# Designing a minibinder against a Maf family protein

A phenylalanine in the middle of a β-strand is the landmark of this site, with helices carrying leucines and charged residues on either side. The target is a Maf family protein from Alteromonadaceae, possibly just one domain of it, and the binder is an 83-residue minibinder. Every structure and outcome here is computed, not measured.

Target sequence: MSPQLILASQSPRRAELLNQVGVNFITCPADVDETPLEDEPPLQYVLRMAKLKSETVWNQQQASQSNSECVVLGSDTIGEINGQVLVKPQDLNDFLQMQQLMSNTTHYVHTSIAVSTPTGTFAEVVTTEVEFGVISEADSHWYWQTGEPQDKAGGYAIQGLGGQFVKQIKGSYSAVVGLPLYETVRLLKHTGITPHER

Starting binder: MKFKARIKKKGDKTYLIIDFIDDDGNLKEFSVELEDVEDLDGDEQPVEIVIKDNEILNFSSDIKLSEEDKKKFLDFFLSFFED

Modelled complex:
């Protein structure tokens, strides 16, 4: 009998991605302190967040139930350009500056996954290079008016209208959306969870 | 293979943690709870681990791991490298 998979996330996007691969899971929110440590590099931060979310929910499950077999999946996503974390734009002027910074260059999306089991926790950061084409000022103004970028870190959604700005990626598309499906499925299989189970 | 690792105390529990970047450029981390750890100086101590032929060949530290902890870690670590 395969263990119960618990997704330690409230992200609808991660739940949707995990549903795409046909595993059974339940969700449990991870209420953790997401404050970066002083001078923490982005890769270390995103790894630490996935571990913290996964381990926090795993520990909660052990405290609240008899030793039933479970596996907890945590995740976190951060974007960066030139070592600087990509945040939500504050207003139109901030967005336009962000678009100009990202136009015709490459930024990075780091998505981490962590799986906690009775034996230990395994975590991995999947880094994707996202290359933008040239973005005209007119397209930036149009895009802002759609509303899509206004609540997005980095000011775009690759799976939405913002996808038109992406010239090429190197890495995992699903990781940019929120969960690296190839790596996640391989990791889950090592824990005894197989895709397409009821 | 040779890995930089650390033994870290979190509350009343102690963990062996290995970080590395794989051939695809992805950062990976393994963390396993240890049962019997002596001589930990402070909350964290770096160590170096050599793994060959499914065995831990070397552990560059004064900290001694029980055979149970070595097997526990090695079994967990190697399970993620099977075909």
């Amino acid at each position: 009998m395969s263990p119960q998979l618990i997704l330690a996330s409230q992200s609808p996007r991660r739940a949707e991605l995990l549903n795409q691969v046909g595993v059974n899971f339940i969700t449990c929110p991870a209420d953790v302190d997401e404050t970066p440590l002083e001078d923490e590099p982005p890769l270390q931060y995103v790894l630490r967040m996935a571990k913290l979310k996964s381990e926090t929910v795993w520990n909660q499950q052990q405290a609240s139930q008899s030793n039933s077999e479970c596996v907890v999946l945590g995740s976190d996503t951060i974007g960066e350009i030139n070592g600087q974390v990509l945040v939500k734009p504050q207003d139109l002027n901030d967005f336009l500056q962000m678009q100009q910074l990202m136009s015709n260059t490459t930024h990075y999306v780091h998505t981490s996954i962590a799986v906690s089991t009775p034996t230990g926790t395994f975590a991995e950061v999947v880094t994707t290079e996202v290359e933008f084409g040239v973005i005209s000022e007119a397209d930036s103004h149009w895009y802002w008016q759609t509303g899509e970028p206004q609540d997005k870190a980095g000011g775009y959604a690759i799976q939405g209208l913002g996808g038109q700005f992406v010239k090429q990626i190197k890495g995992s598309y699903s990781a940019v959306v929120g969960l690296p499906l190839y790596e996640t499925v391989r990791l889950l299989k090592h824990t005894g969870i197989t895709p397409h189970e009821r | 293979m040779k890995f930089k690792a650390r033994i870290k105390k979190k509350g009343d529990k102690t963990y062996l943690i290995i970080d590395f970047i794989d051939d695809d450029g992805n950062l990976k981390e393994f963390s396993v709870e240890l049962e019997d750890v002596e001589d930990l100086d402070g909350d964290e101590q770096p160590v170096e681990i050599v793994i060959k032929d499914n065995e831990i060949l070397n552990f560059s530290s004064d900290i001694k791991l029980s055979e149970e902890d070595k097997k526990k870690f090695l079994d967990f670590f190697l399970s993620f490298f099977e075909d």

The binder's third strand pairs with the target's strand at T121, A123 and V125, while its helix lies over that phenylalanine, F122. Each step mutates the incumbent, meaning the best design so far, and is compared with it.

## Step 1: E29→K and F76→G

Binder E29, on the pairing strand, forms a salt bridge with target K51 and packs against L47. Binder F76, on the helix, covers target T119 through F122. Computed binding drops sharply, and no reliable pose emerges. Placing a positive charge beside K51 and stripping away the ring are both plausible causes.

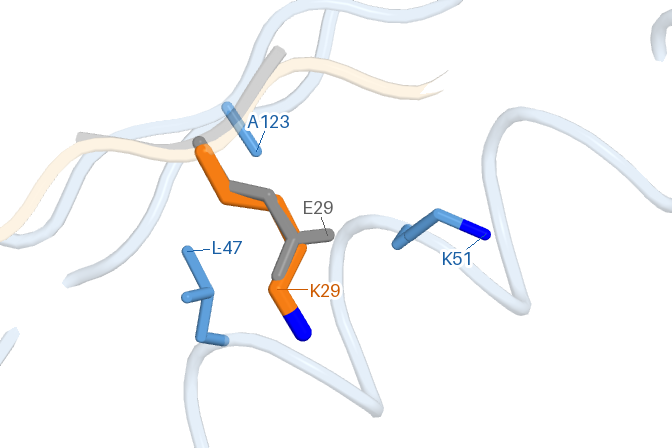
E29→K near target L47, K51 and A123, with the old side chain gray, the new one orange and target residues blue. Only one of the repeated predictions is pictured each time, with dashes for its possible hydrogen bonds; the text counts only contacts that most of the models share.

## Step 2: L27→H and E29→Q

Binder L27 rests on target L47 and V125, and E29 pairs with K51. The variant ranks worse. H27 keeps its hold on V125 but loses L47, while Q29 replaces the salt bridge with a hydrogen bond. Either the lost hydrophobic packing or the lost charge could be responsible.

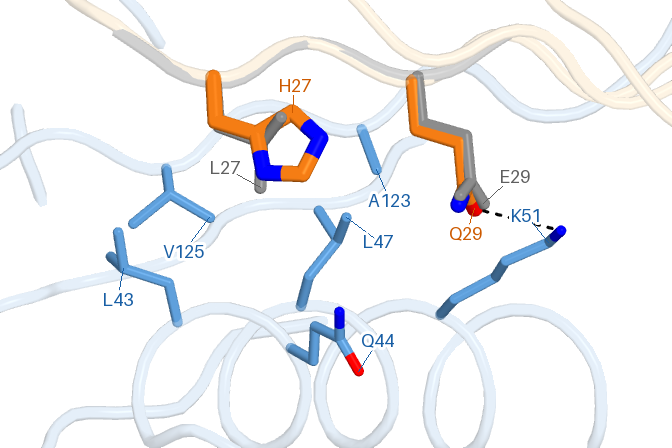
L27→H and E29→Q beside target L47, K51 and V125.

## Step 3: F76→L

This time the binder's ring over target T119 through F122 changes alone. Computed binding goes far down, with no dependable pose. Hydrophobicity is apparently not enough here, and leucine's branched shape may fit poorly.

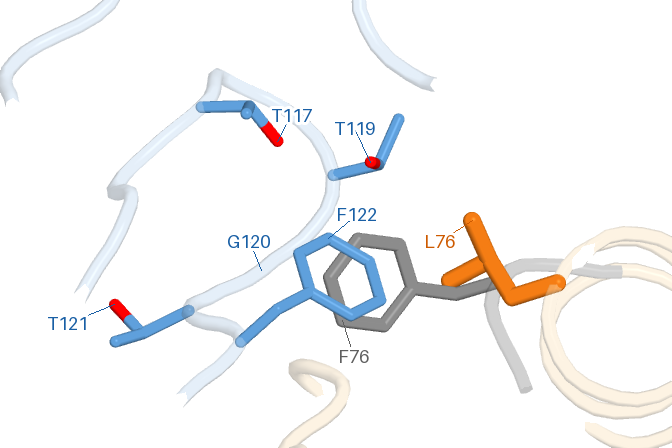
F76→L next to target T119, G120, T121 and F122.

## Step 4: F80→P

Binder F80, one helical turn further on, nestles against target F122, L187 and H190. With proline the design ranks worse and cannot be placed with confidence. Proline removes the aromatic surface and lacks the backbone NH a helix uses, so both packing and local structure may suffer.

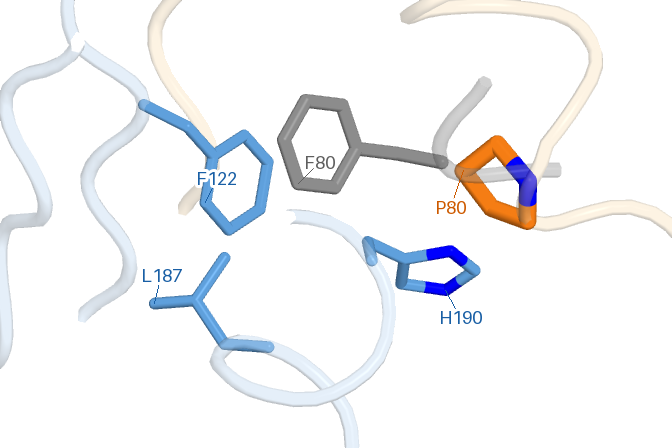
F80→P, laid onto the earlier pose, with target F122, L187 and H190.

## Step 5: F30→Y

Binder F30 leans on target F122 from the pairing strand. The ranking is essentially unchanged. Y30 keeps that contact and hydrogen-bonds to target E124, but some packing elsewhere disappears and binder K28 ends up near target R186, a like charge. Gains and losses may cancel.

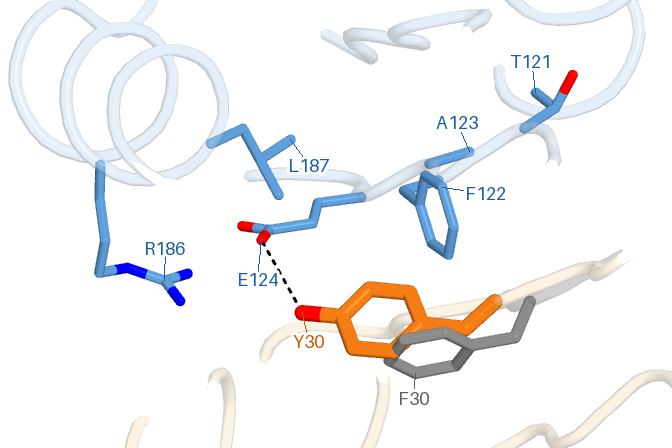
F30→Y near target F122 and E124.

## Step 6: E29→S and S31→T

Binder E29 holds the salt bridge to target K51, and S31 pairs with T121 through its backbone. Computed binding goes up, making this the new incumbent.

S29 hydrogen-bonds to K51 and still packs against it and L47, and both positions keep their strand pairing. So the salt bridge is dispensable in this combination. A compact polar residue may fit well at 29, and threonine generally favors strands, but the two effects cannot be separated. Elsewhere, repulsion between binder D22 and target E124 goes away, while binder R6 comes close to K51.

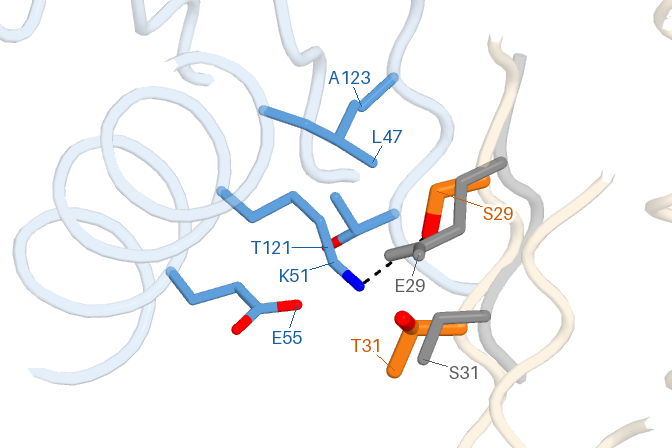
E29→S and S31→T with target L47, K51, T121 and A123.

## Step 7: E33→T

Binder E33, further along the pairing strand, only grazes target T119. Computed binding holds level, so the incumbent stays. Threonine is just as peripheral, which probably explains the indifference.

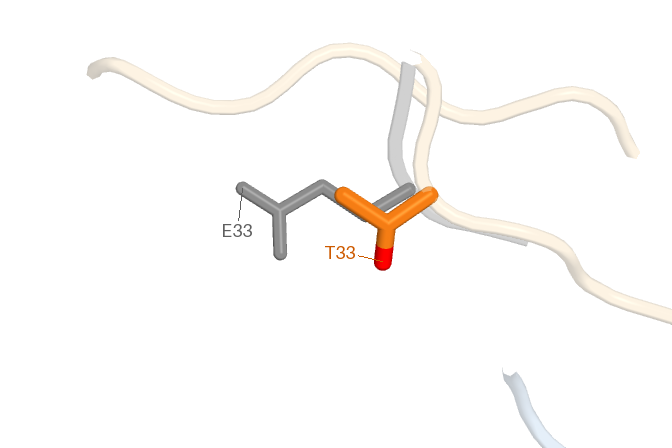
E33→T, with no target residue close enough to draw.

## Step 8: S29→D and F76→L

Binder S29 hydrogen-bonds to target K51, and F76 covers the stretch ending at F122. The pair ranks far worse and yields no trustworthy pose. Leucine at 76 was already damaging alone in step 3, so this says little about aspartate.

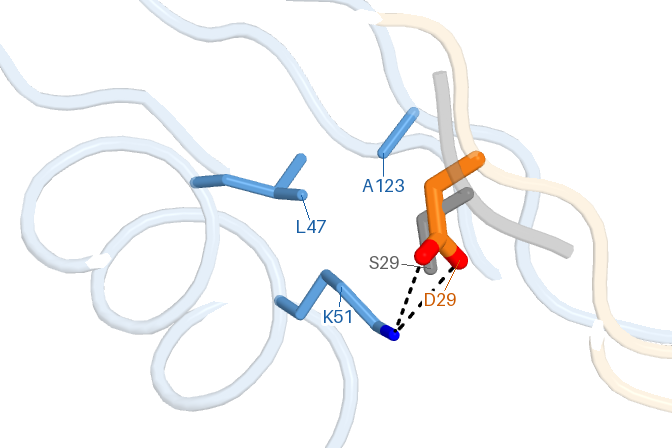
S29→D facing target L47, K51 and A123.

## Step 9: S29→T, E33→D, F76→L and D83→E

Binder S29 and F76 are well engaged, at target K51 and F122 respectively, whereas E33 and D83 merely brush T119 and R186. Computed binding falls steeply, leaving the pose uncertain. The mutations look conservative, but L76 is again among them and could account for the whole loss.

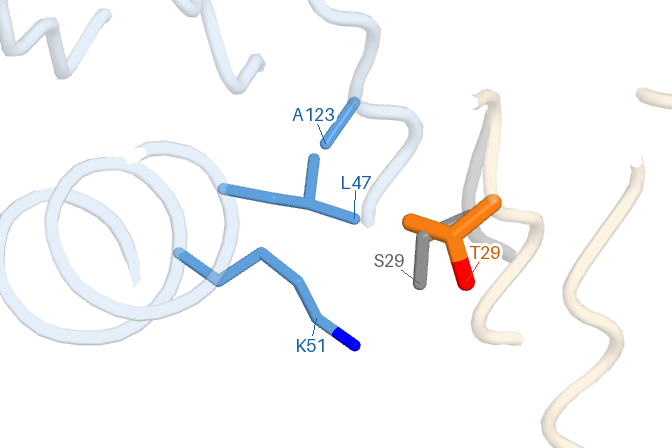
S29→T beside target L47, K51 and A123.

## Step 10: S29→Q and F76→H

Binder S29 touches target L47 and K51, while F76 spans T119 through F122. This variant ranks worse. Q29 retains the hydrogen bond to K51 but does not pack on it, and H76 packs only on T119. Binder L27 also loses target L43. Thinner packing, including the missing contact between position 76 and F122, may be the cost.

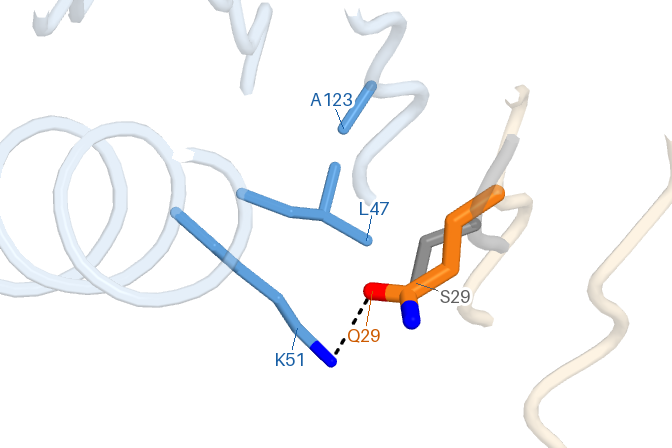
S29→Q with target L47, K51 and A123.

## Step 11: S29→Y

The binder's serine sits against target L47 and K51, its backbone paired with A123. Tyrosine sends computed binding far down, and no convincing pose remains. As this is a single mutation, the likely reading is that a bulky ring does not fit where the strand passes the target's helix.

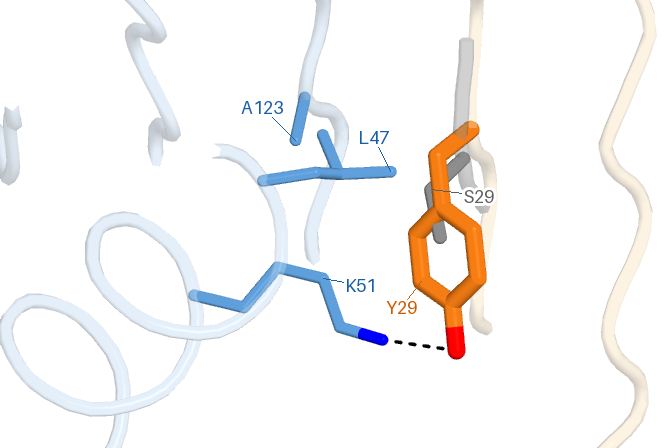
S29→Y next to target L47, K51 and A123.

## Step 12: E33→A

Binder E33 makes only glancing contact with target T119. Alanine ranks about the same and is not carried forward. It too scarcely reaches T119, and together with step 7 this suggests the side chain contributes little.

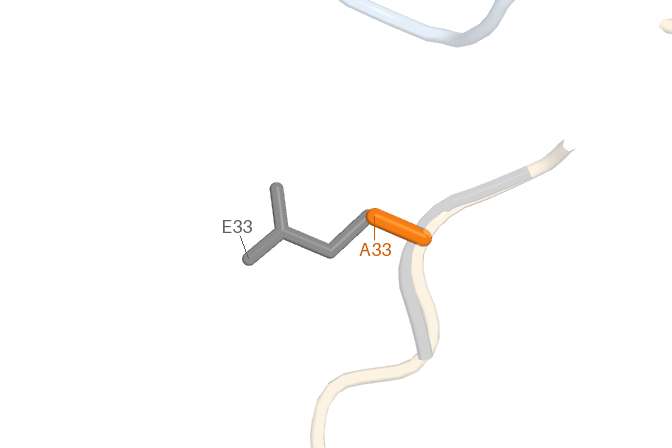
E33→A, with no target residue near enough to be shown.

## Step 13: L27→R, T31→S, F76→R and F80→A

In the incumbent, L27 packs against target L43, L47 and V125, and T31 pairs with T121. F76 and F80 both meet F122, with F80 also reaching V115, L187 and H190. The result ranks far worse, without a credible pose. Much of the hydrophobic interface is replaced at once, so no single mutation can be blamed.

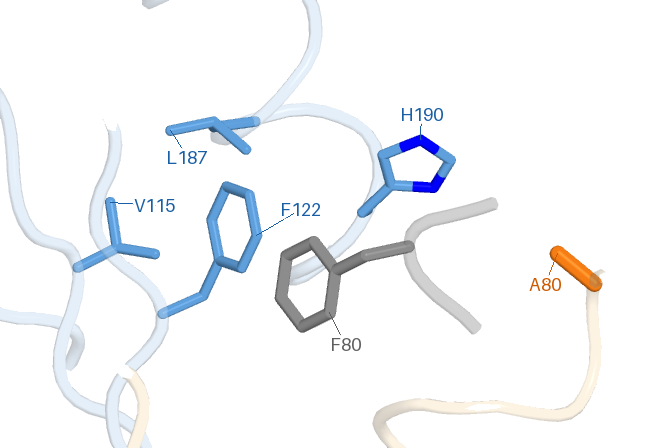
F80→A, laid onto the earlier pose, with target V115, F122, L187 and H190.

## Step 14: D19→Y and L27→K

Binder D19, on the second strand, forms a salt bridge with target K51 in the incumbent, and L27 occupies the hydrophobic patch around L47. Computed binding goes down heavily, and the pose is unresolved. Losing the bridge could hurt, as could putting a charge among nonpolar side chains.

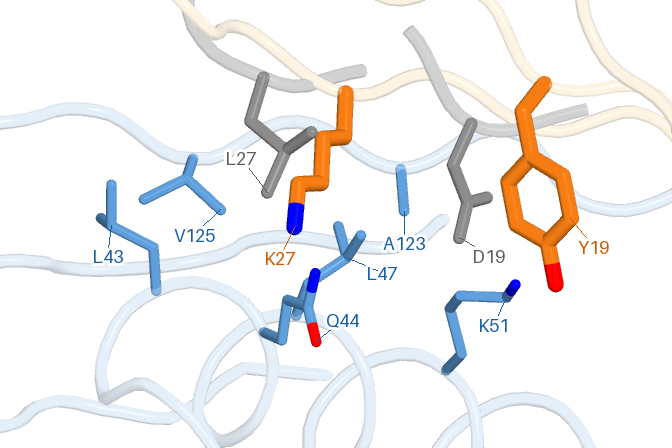
D19→Y and L27→K, laid onto the earlier pose, near target L43, L47, K51 and V125.

## Step 15: F76→N

The binder's phenylalanine still lies across target T119 through F122. Asparagine ranks better, and this design becomes the incumbent.

N76 hydrogen-bonds to T119 while packing on T119 and F122. That may explain why it beats leucine, which is similar in size but has no polar side-chain group, and why it differs from histidine, which missed F122 in step 10. Contacts shift elsewhere too: binder S79 loses its hydrogen bond to target H190, and D83 now packs against that histidine.

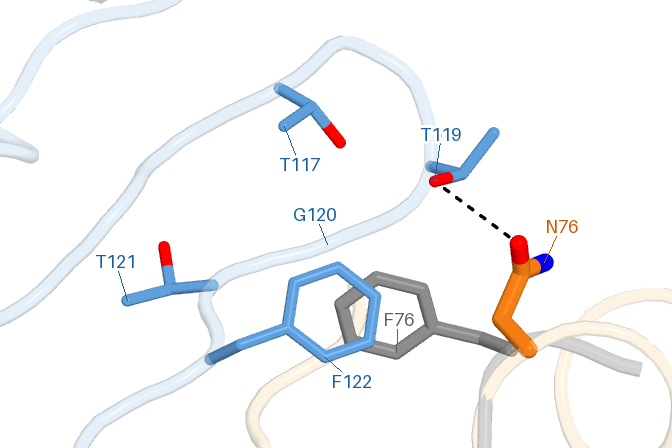
F76→N beside target T119, G120, T121 and F122.

## Step 16: D19→K, S29→M, N76→H and D83→E

Binder D19 now only skims target L47 and K51. S29 hydrogen-bonds to K51 and N76 to T119, while D83 engages R186 and H190. Computed binding plunges, and the model finds no firm pose. Several polar contacts are disturbed together and a lysine is added near K51, so the cause remains open.

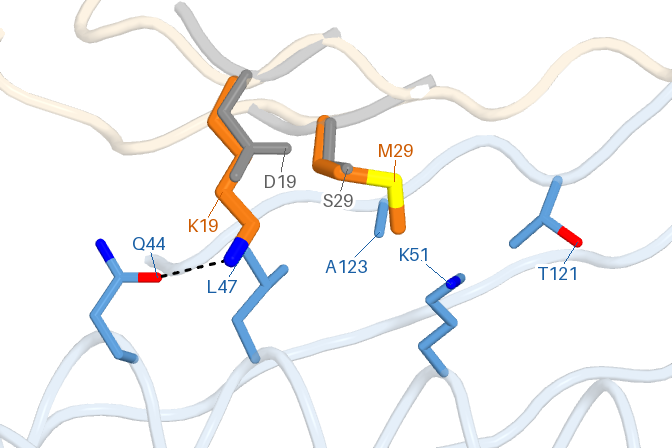
S29→M and D19→K around target L47, K51 and A123.

## Step 17: K10→R, K28→Y, S29→D and S79→D

Binder K10 forms a salt bridge with target E55, K28 lies against E124, S29 bonds to K51, and S79 hardly reaches H190. The combination ranks far worse, with no reliable pose to inspect. Aspartate might seem a natural partner for K51, but it is never tested alone, and the contacts do not explain this loss.

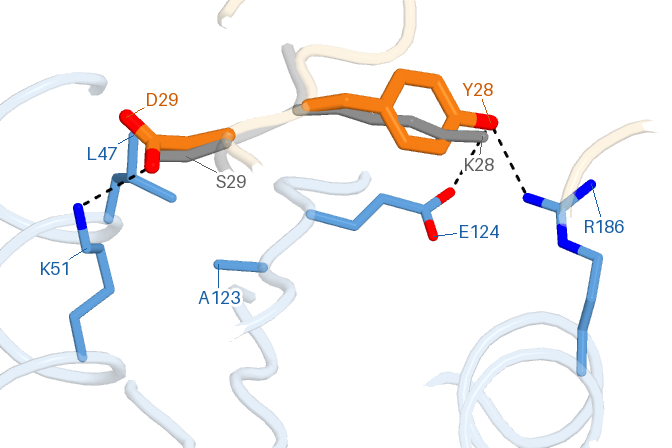
S29→D and K28→Y with target L47, K51, E124 and R186.

## Step 18: K13→R, N26→R, F30→Y and E44→V

Binder K13 is barely in reach of target N59, as N26 is of E124 and V125. F30 packs on F122, and E44 has no lasting target contact. Computed binding goes up, and all four mutations are kept.

R26 forms salt bridges with target E124 and E183 and packs on V126 and E183. Y30 stays on F122 and now hydrogen-bonds to the T119 backbone, while R13 and V44 remain on the sidelines. Arginine meeting an acidic patch is an attractive explanation, especially since Y30 alone was neutral in step 5. However, that was a different background, and R26 is never isolated.

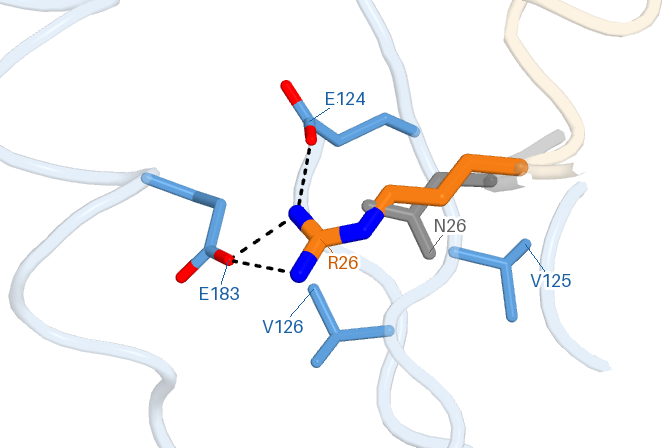
N26→R next to target E124, V125, V126 and E183.

## What this target wants from a binder

The best design overall comes from step 18 and ranks far better than the start, with a confidently predicted interface. It carries K13→R, N26→R, E29→S, F30→Y, S31→T, E44→V and F76→N.

Final binder: MKFKARIKKKGDRTYLIIDFIDDDGRLKSYTVELEDVEDLDGDVQPVEIVIKDNEILNFSSDIKLSEEDKKKFLDNFLSFFED

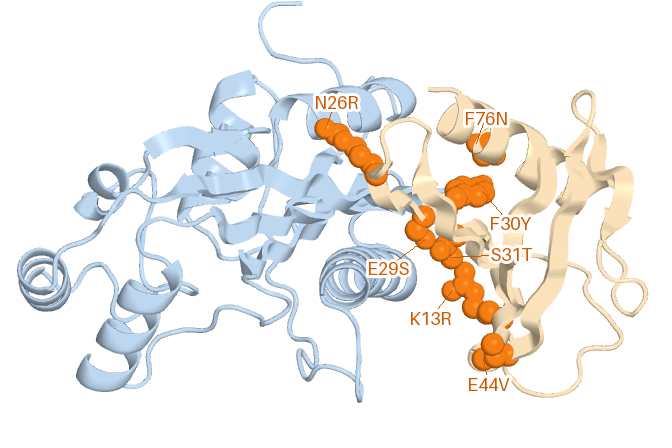
The final complex, with the target pale blue, the binder pale orange and side chains that differ from the start as orange spheres.

The predictions favor a strand whose positions 27, 29 and 31 pair with target V125, A123 and T121. On one face, they favor leucine at 27 against L43, L47 and V125, and a small hydrogen-bonding residue at 29 beside K51. Around target F122, they favor aromatic rings at binder 30 and 80, plus asparagine at 76, which also bonds to T119.

At the edges, the best model has complementary charges: binder R26 with target E124 and E183, and binder D83 with R186. Neither pairing is tested alone. Position 33 tolerates both substitutions tried singly.

The clearest things to avoid are tyrosine at 29, leucine at 76 and proline at 80, each of which lowers computed binding by itself. Polar or charged residues at 27 also look unfavorable, though they only appear alongside other mutations.